User: An arginine juts from a loop beside the helices of my target, a phage integrase SAM-like domain-containing protein from Xenorhabdus. My binder is a nanobody, and both chains are numbered sequentially, with no antibody scheme.

Target: MLRRAEKISWDELLEEYFRSHMLRPTTKRSYDEVKRGFVNFMGETMLPEEVTHRDVLRWRCYLLGQKKQSVHSWNNKVVHLWAIFNFGIEKRLLPNSQNPFNGVTGKK

Starting nanobody: QVQLVESGGGLVQTGGSLRLSCAASGRTSSNDVYGWFRQAPGKEREFVSSIYPALDITFYANSVKGRFTISRDNAKNTVYLQMNSLKAEDTAVYYCAAGDIYRVNPNDPEDYDYWGQGTQVTVSS

Modelled complex:
């Protein structure tokens, strides 16, 4: 007998995040935009729990190296996604033992 | 529930330096985000710098990059803004602010919940 584990989608994770934190509409849009950018890079079929530290480093290399985004732009994305993942881990919505966005910031 | 007190402002000549301090007290958290904002007469409050202690990440407005440095002394619950190569355009009241890592955009003053009284910085030519 196979039992499928319940796995939270990106939309569900963000819905829980926004329910738990009172964000101004413009701030909420910033979180949505950053999440959308990451999901577009990873592929729509990747679930939040499947994100690895290596995946995050690949995104960093793409954004800084190929897209020529600044370190500040990268660090801004990191603070948003770190917060989402830390929330998910603390609330046990994600099974991860460590936040994949730990220690990925760039230096200026 | 967080109280913020700025100090270190004053009068300085163009090219000079000042170090602002922001002492945080009350119910602080390792997830607090701290920011420096400034407001010149007749202008809106603008972002200067912010620090995320939990992540050891800093942000700077383009107008101050390379001249200003934000830092934190965890033991003293104090955030600093080292301001070098000061210009007339840096003249403003400087405010310290604190917010929650889960709720802030680093450069948006409306996302910060707690504010200090401000300290005047005046740069004369």

Expert: That is the target's Arg24, which meets the binder's CDR3 loop. All structures and binding effects here are computed estimates, untested by experiment.

User: In CDR3, Asn105 rests against the target's Thr27 and hydrogen-bonds to Ser30 and His80. How would Asn105→Gly change engagement?

Expert: It is predicted to weaken engagement, and the model cannot place the binder reliably. Glycine lacks the amide that bridges those polar residues, and it may also loosen the loop.

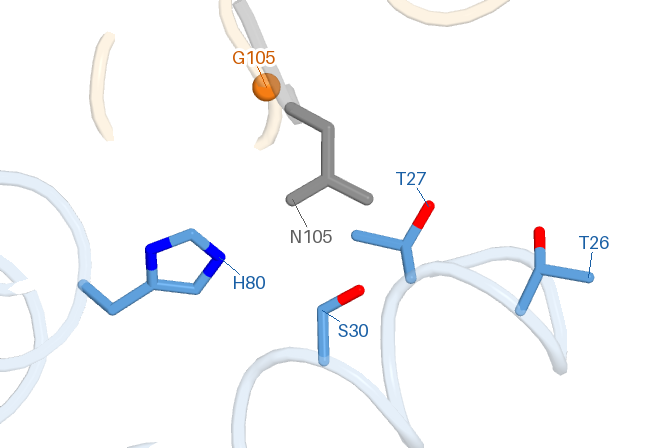
Binder Asn105→Gly, with the old side chain in gray, the new residue in orange, and target Thr26, Thr27, Ser30 and His80 in blue. Only one of the repeated predictions is pictured each time, with dashes for its possible hydrogen bonds; the text goes by what most predictions agree on, which may be fewer bonds.

User: Tyr52 in CDR2 lies against the target's Val79. Is Tyr52→Val an upgrade or a downgrade?

Expert: A sideways move, as modelled. Valine only grazes Val79. Binder Leu55 and Pro106 gain contacts with target Val78 and Val79, perhaps offsetting the loss of the Lys65 contact with target His72 and the Asn105 bond to Ser30. The starting design stays ahead.

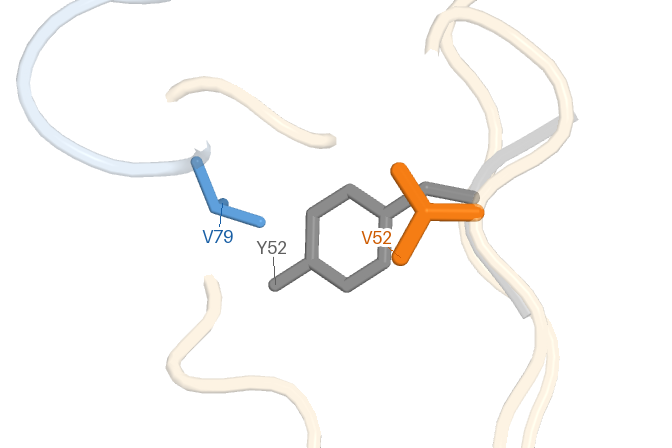
Binder Tyr52→Val beside target Val79.

User: In CDR3, Val104 brushes the target's Tyr31, and Pro106 brushes Asn76 and His80. Would a design with Val104→Ile and Pro106→Trp beat the starting one?

Expert: By prediction, yes, and it becomes the current lead. Ile104 makes a backbone hydrogen bond to Tyr31, while Trp106 both presses against Asn76 and hydrogen-bonds to it, though Asn105 loses its bond to target His80. The larger side chains may fill spare room, but neither can take the credit alone.

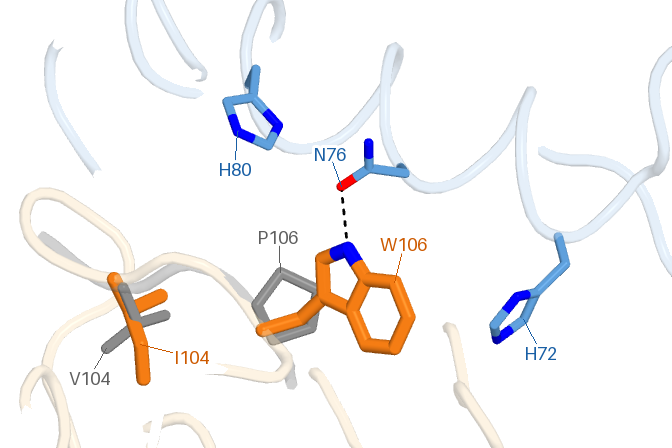
Binder Val104→Ile and Pro106→Trp, with target His72, Asn76 and His80.

User: Phe59 in CDR2 covers the target's His72, Asn75, Asn76 and Val79. Would skipping Phe59→Ser mean missing a better binder?

Expert: No, predicted binding falls sharply, and no dependable pose emerges. A small hydroxyl side chain probably cannot replace a ring spread across that helical face.

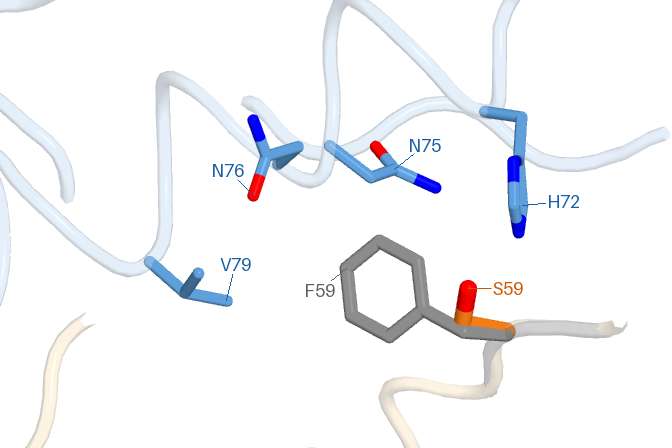
Binder Phe59→Ser laid onto the earlier pose, with target His72, Asn75, Asn76 and Val79.

User: CDR3's Tyr102 nestles among the target's Tyr17, His21 and Ala83, hydrogen-bonding to Asn86 and Glu90 and, through a backbone bond, to Tyr17. What does Tyr102→Phe do to complex formation?

Expert: It is predicted to leave it about the same, so the current lead stands. Phenylalanine gives up the bonds to Asn86 and Glu90, keeps the other contacts, and leans on target Trp82 and Asn86. The ring seems to matter more than the hydroxyl.

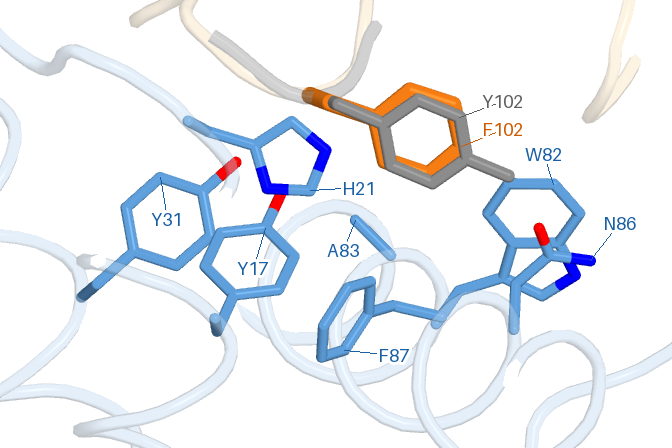
Binder Tyr102→Phe among target Tyr17, His21, Trp82, Ala83 and Asn86.

User: Ile104 has that backbone bond to the target's Tyr31. Does Ile104→Pro leave binding intact?

Expert: No, it severely impairs modelled binding, leaving the pose uncertain. Proline has no backbone NH and restricts the chain's angles, either of which could disrupt this stretch of CDR3.

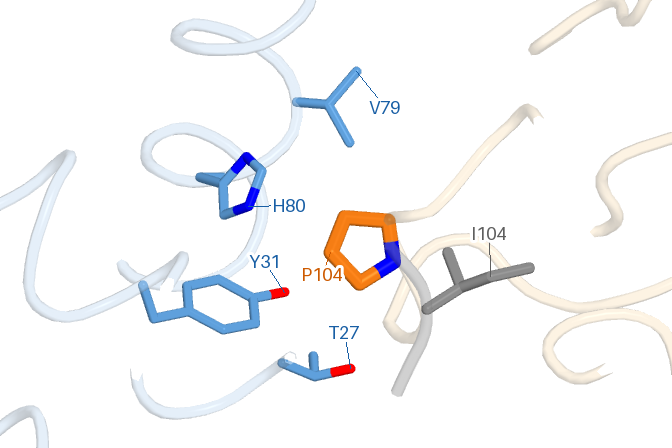
Binder Ile104→Pro near target Thr27, Tyr31, Val79 and His80.

User: Asp56 in CDR2 makes no lasting contact with the target. How would Asp56→Gly change engagement?

Expert: It is predicted to strengthen engagement, and this design becomes the current lead. Glycine makes no lasting contact either, but binder Asn105 regains its bond to target His80. Local contacts don't explain the gain; glycine may ease the CDR2 turn.

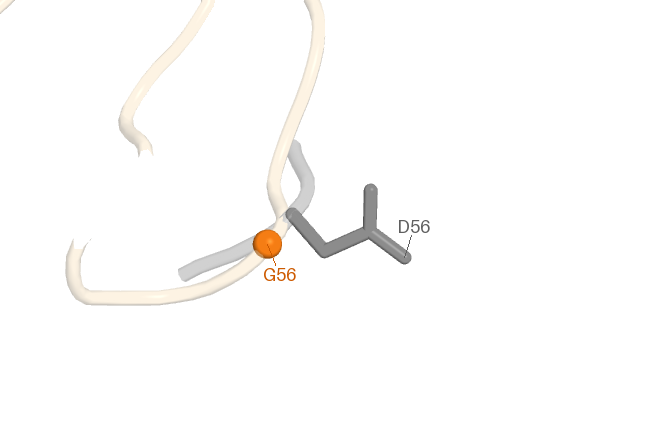
Binder Asp56→Gly, with no target residue close enough to draw.

User: Back to Tyr52, against the target's Val79. Is Tyr52→Asp an upgrade or a downgrade?

Expert: A large predicted downgrade, with no trustworthy pose. Since valine is tolerated here, losing the ring is unlikely to be the whole problem. Putting a charge against nonpolar Val79 is the likelier cost.

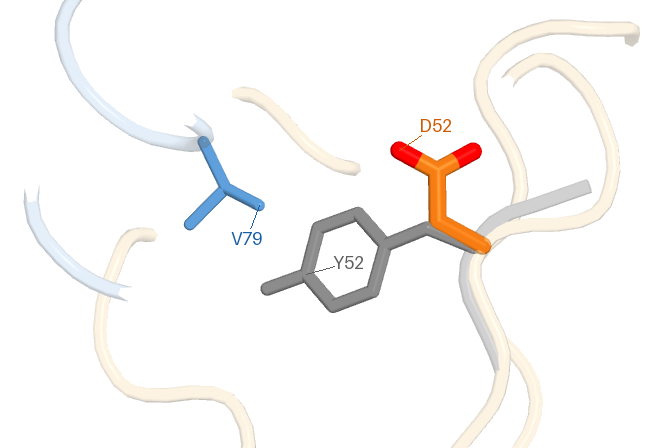
Binder Tyr52→Asp laid onto the earlier pose, beside target Val79.

User: Tyr102 keeps its hydrogen bonds and its place among the target's Tyr17, His21, Ala83 and now Phe87, while neighboring Arg103 rests on His21. Would Tyr102→His with Arg103→Tyr beat the current lead?

Expert: It is expected to fall far short, and the model finds no convincing arrangement. Histidine may be too small and polar for that pocket, or tyrosine may fit poorly at 103. The pair doesn't separate those explanations.

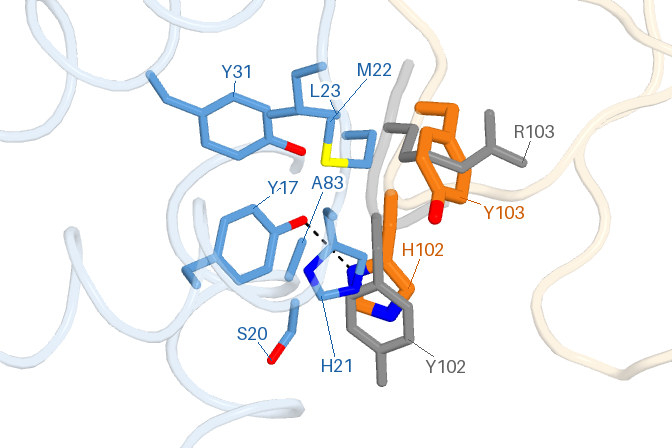
Binder Tyr102→His and Arg103→Tyr near target Tyr17, His21, Met22, Leu23 and Ala83.

User: Starting from those same contacts, would passing over Tyr102→Ile with Arg103→Asn mean missing a better binder?

Expert: No, computed binding drops steeply, again without a reliable pose. Branched isoleucine may not stand in for a flat ring, and asparagine lacks arginine's reach and charge. Either or both could be responsible.

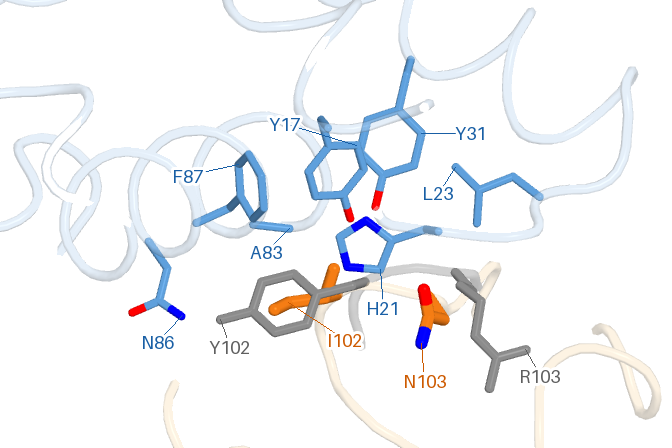
Binder Tyr102→Ile and Arg103→Asn near target Tyr17, His21, Leu23, Ala83 and Phe87.

User: Asp108 in CDR3 forms a salt bridge with the target's Arg24. What does Asp108→Lys do to complex formation?

Expert: Complex formation is predicted to be disfavored. The binder takes a different pose, in which lysine has no stable partner on the target. Replacing attraction to Arg24 with repulsion plausibly drives the shift.

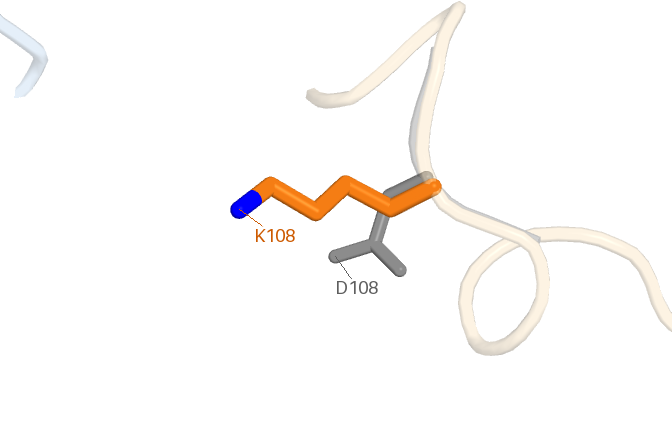
Binder Asp108→Lys, with the old binder laid onto the new pose and no target residue close enough to draw.

User: Arg103 rests on the target's His21. Does Arg103→Asp alone leave binding intact?

Expert: No, predicted binding suffers badly, and the binder has no well-defined placement. Aspartate is probably too short to lie along His21, and it adds negative charge to an already acidic loop. This suggests that losing Arg103 could also contribute to both paired results.

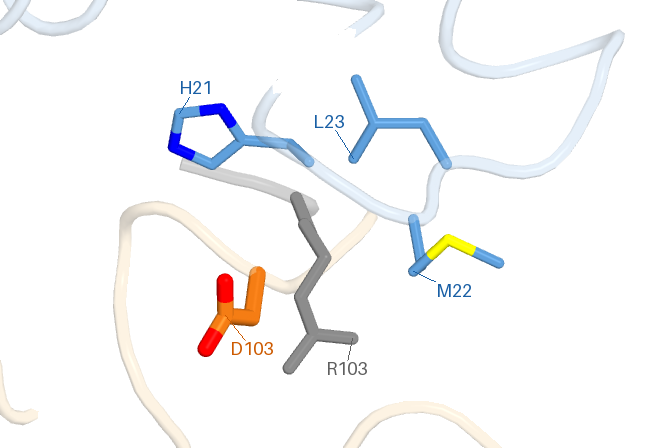
Binder Arg103→Asp beside target His21, Met22 and Leu23.

User: Ile57 in CDR2 sits against the target's Val79 and Thr105. How would Ile57→Ala change engagement?

Expert: Modelled engagement strengthens, making this the current lead. Alanine only skims those residues, but the binder's framework residue Tyr60 gains a backbone hydrogen bond to target His72. Less bulk may let the neighboring strand settle closer.

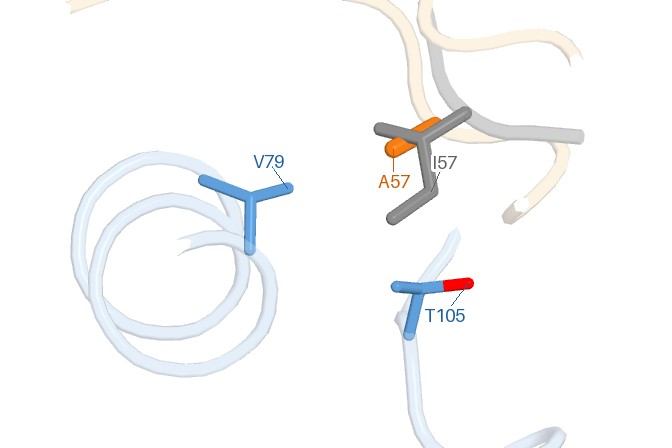
Binder Ile57→Ala beside target Val79 and Thr105.

User: Asp111 in CDR3 forms a salt bridge with the target's Arg24, and both touches and hydrogen-bonds to Thr27. Is Asp111→Phe an upgrade or a downgrade?

Expert: A major downgrade by prediction, with the pose left unresolved. Phenylalanine can make neither polar interaction, and its bulk probably crowds the spot.

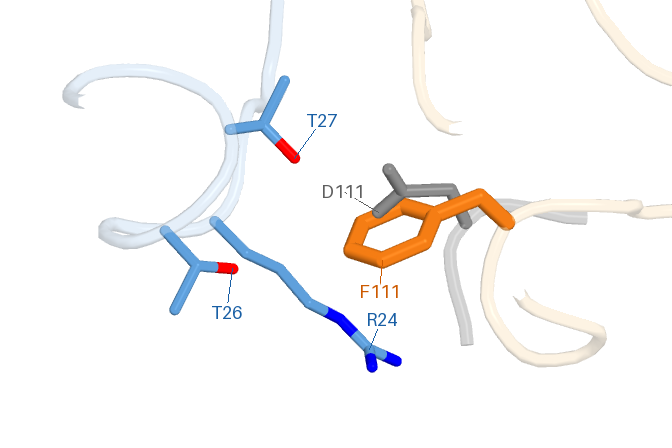
Binder Asp111→Phe near target Arg24, Thr26 and Thr27.

User: Trp106 now touches the target's His72 and hydrogen-bonds to Asn76. Would Trp106→Tyr beat the current lead?

Expert: Yes, according to the prediction, and it takes over as the current lead. Tyrosine lies against both His72 and Asn76 without that hydrogen bond. The single ring may simply fit this surface better.

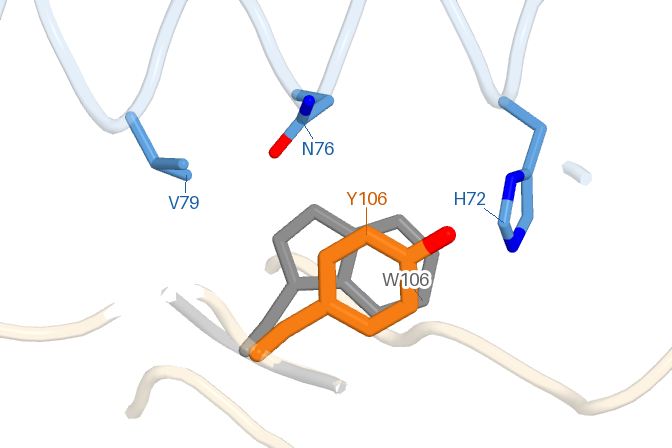
Binder Trp106→Tyr with target His72, Asn76 and Val79.

User: With Tyr106 against the target's His72 and Asn76, would omitting Tyr106→Arg mean missing a better binder?

Expert: No, predicted binding declines heavily. Arginine touches and hydrogen-bonds to Asn76 but leaves His72, and binder Asn105 loses its bonds to target Ser30 and His80. A flexible, charged chain may support the loop less well than a ring.

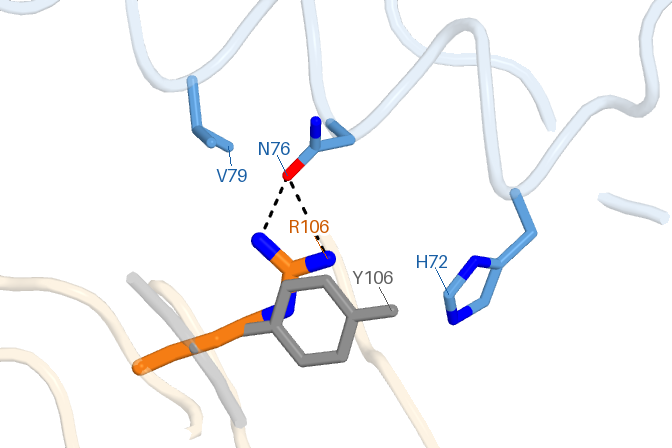
Binder Tyr106→Arg with target His72, Asn76 and Val79.

User: Take Tyr106 again, along with Ile104 and its backbone bond to the target's Tyr31. What do Ile104→Val and Tyr106→Arg together do to complex formation?

Expert: It is predicted to be disfavored, and the current lead stays. Valine just brushes Tyr31, arginine hydrogen-bonds to Asn76, and binder Asn105 loses its bond to target His80. Arginine is the likely cause, since alone it costs even more. The contacts don't clearly explain the milder decline.

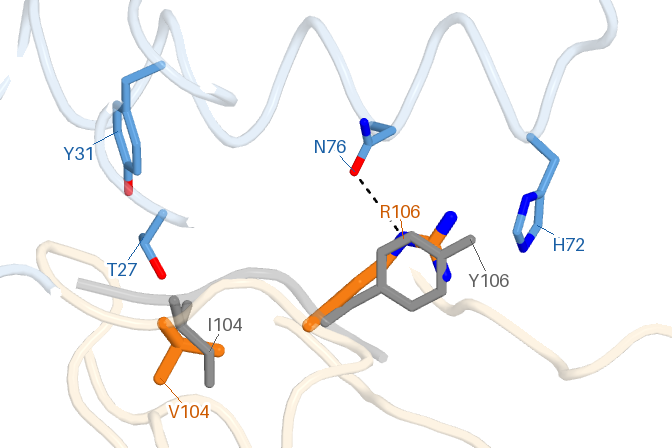
Binder Ile104→Val and Tyr106→Arg with target Thr27, Tyr31, His72 and Asn76.

User: Does Tyr106→His, at that same spot against the target's His72 and Asn76, leave binding intact?

Expert: Yes, predicted binding is essentially unchanged, and tyrosine is retained. Histidine makes only glancing contact with Asn76, so contacts alone don't account for the tie. A flat ring may help partly by shaping the loop.

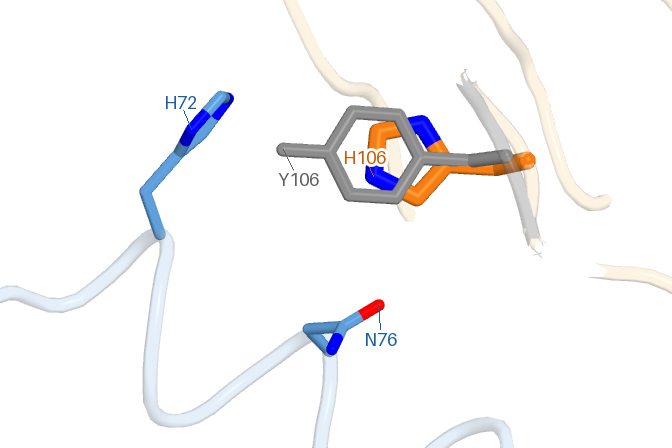
Binder Tyr106→His beside target His72 and Asn76.

User: Which design comes out best, and what does this target want?

Expert: The best carries Asp56→Gly, Ile57→Ala, Val104→Ile and Pro106→Tyr. It is predicted to bind far better than the start, with a confidently modelled interface.

Final nanobody: QVQLVESGGGLVQTGGSLRLSCAASGRTSSNDVYGWFRQAPGKEREFVSSIYPALGATFYANSVKGRFTISRDNAKNTVYLQMNSLKAEDTAVYYCAAGDIYRINYNDPEDYDYWGQGTQVTVSS

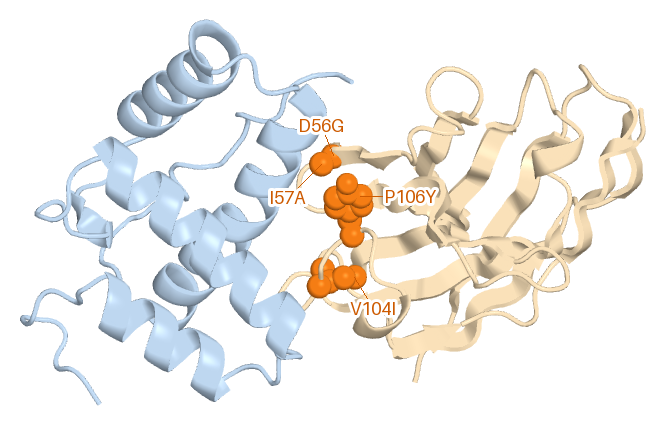
The final complex, with the target in pale blue, the binder in pale orange, and side chains that differ from the start as orange spheres.

The predictions favor an acidic CDR3 patch facing target Arg24, made of Asp108, Asp111 and the unvaried Glu110. They also favor Arg103 along target His21, and Asn105 bridging target Ser30 and His80.

Rings suit three binder positions: Phe59 across the helix bearing target Val79, tyrosine or phenylalanine at 102 near target Tyr17, and tyrosine or histidine at 106 near target Asn76. Position 52 accepts tyrosine or valine, while 56 and 57 do better small. Isoleucine is retained at 104, though its separate benefit is unproven.

The predictions argue against aspartate at 52 or 103, proline at 104, arginine at 106, stripping down Phe59 or Asn105, and replacing the aspartates that face target Arg24 with positive or bulky nonpolar side chains.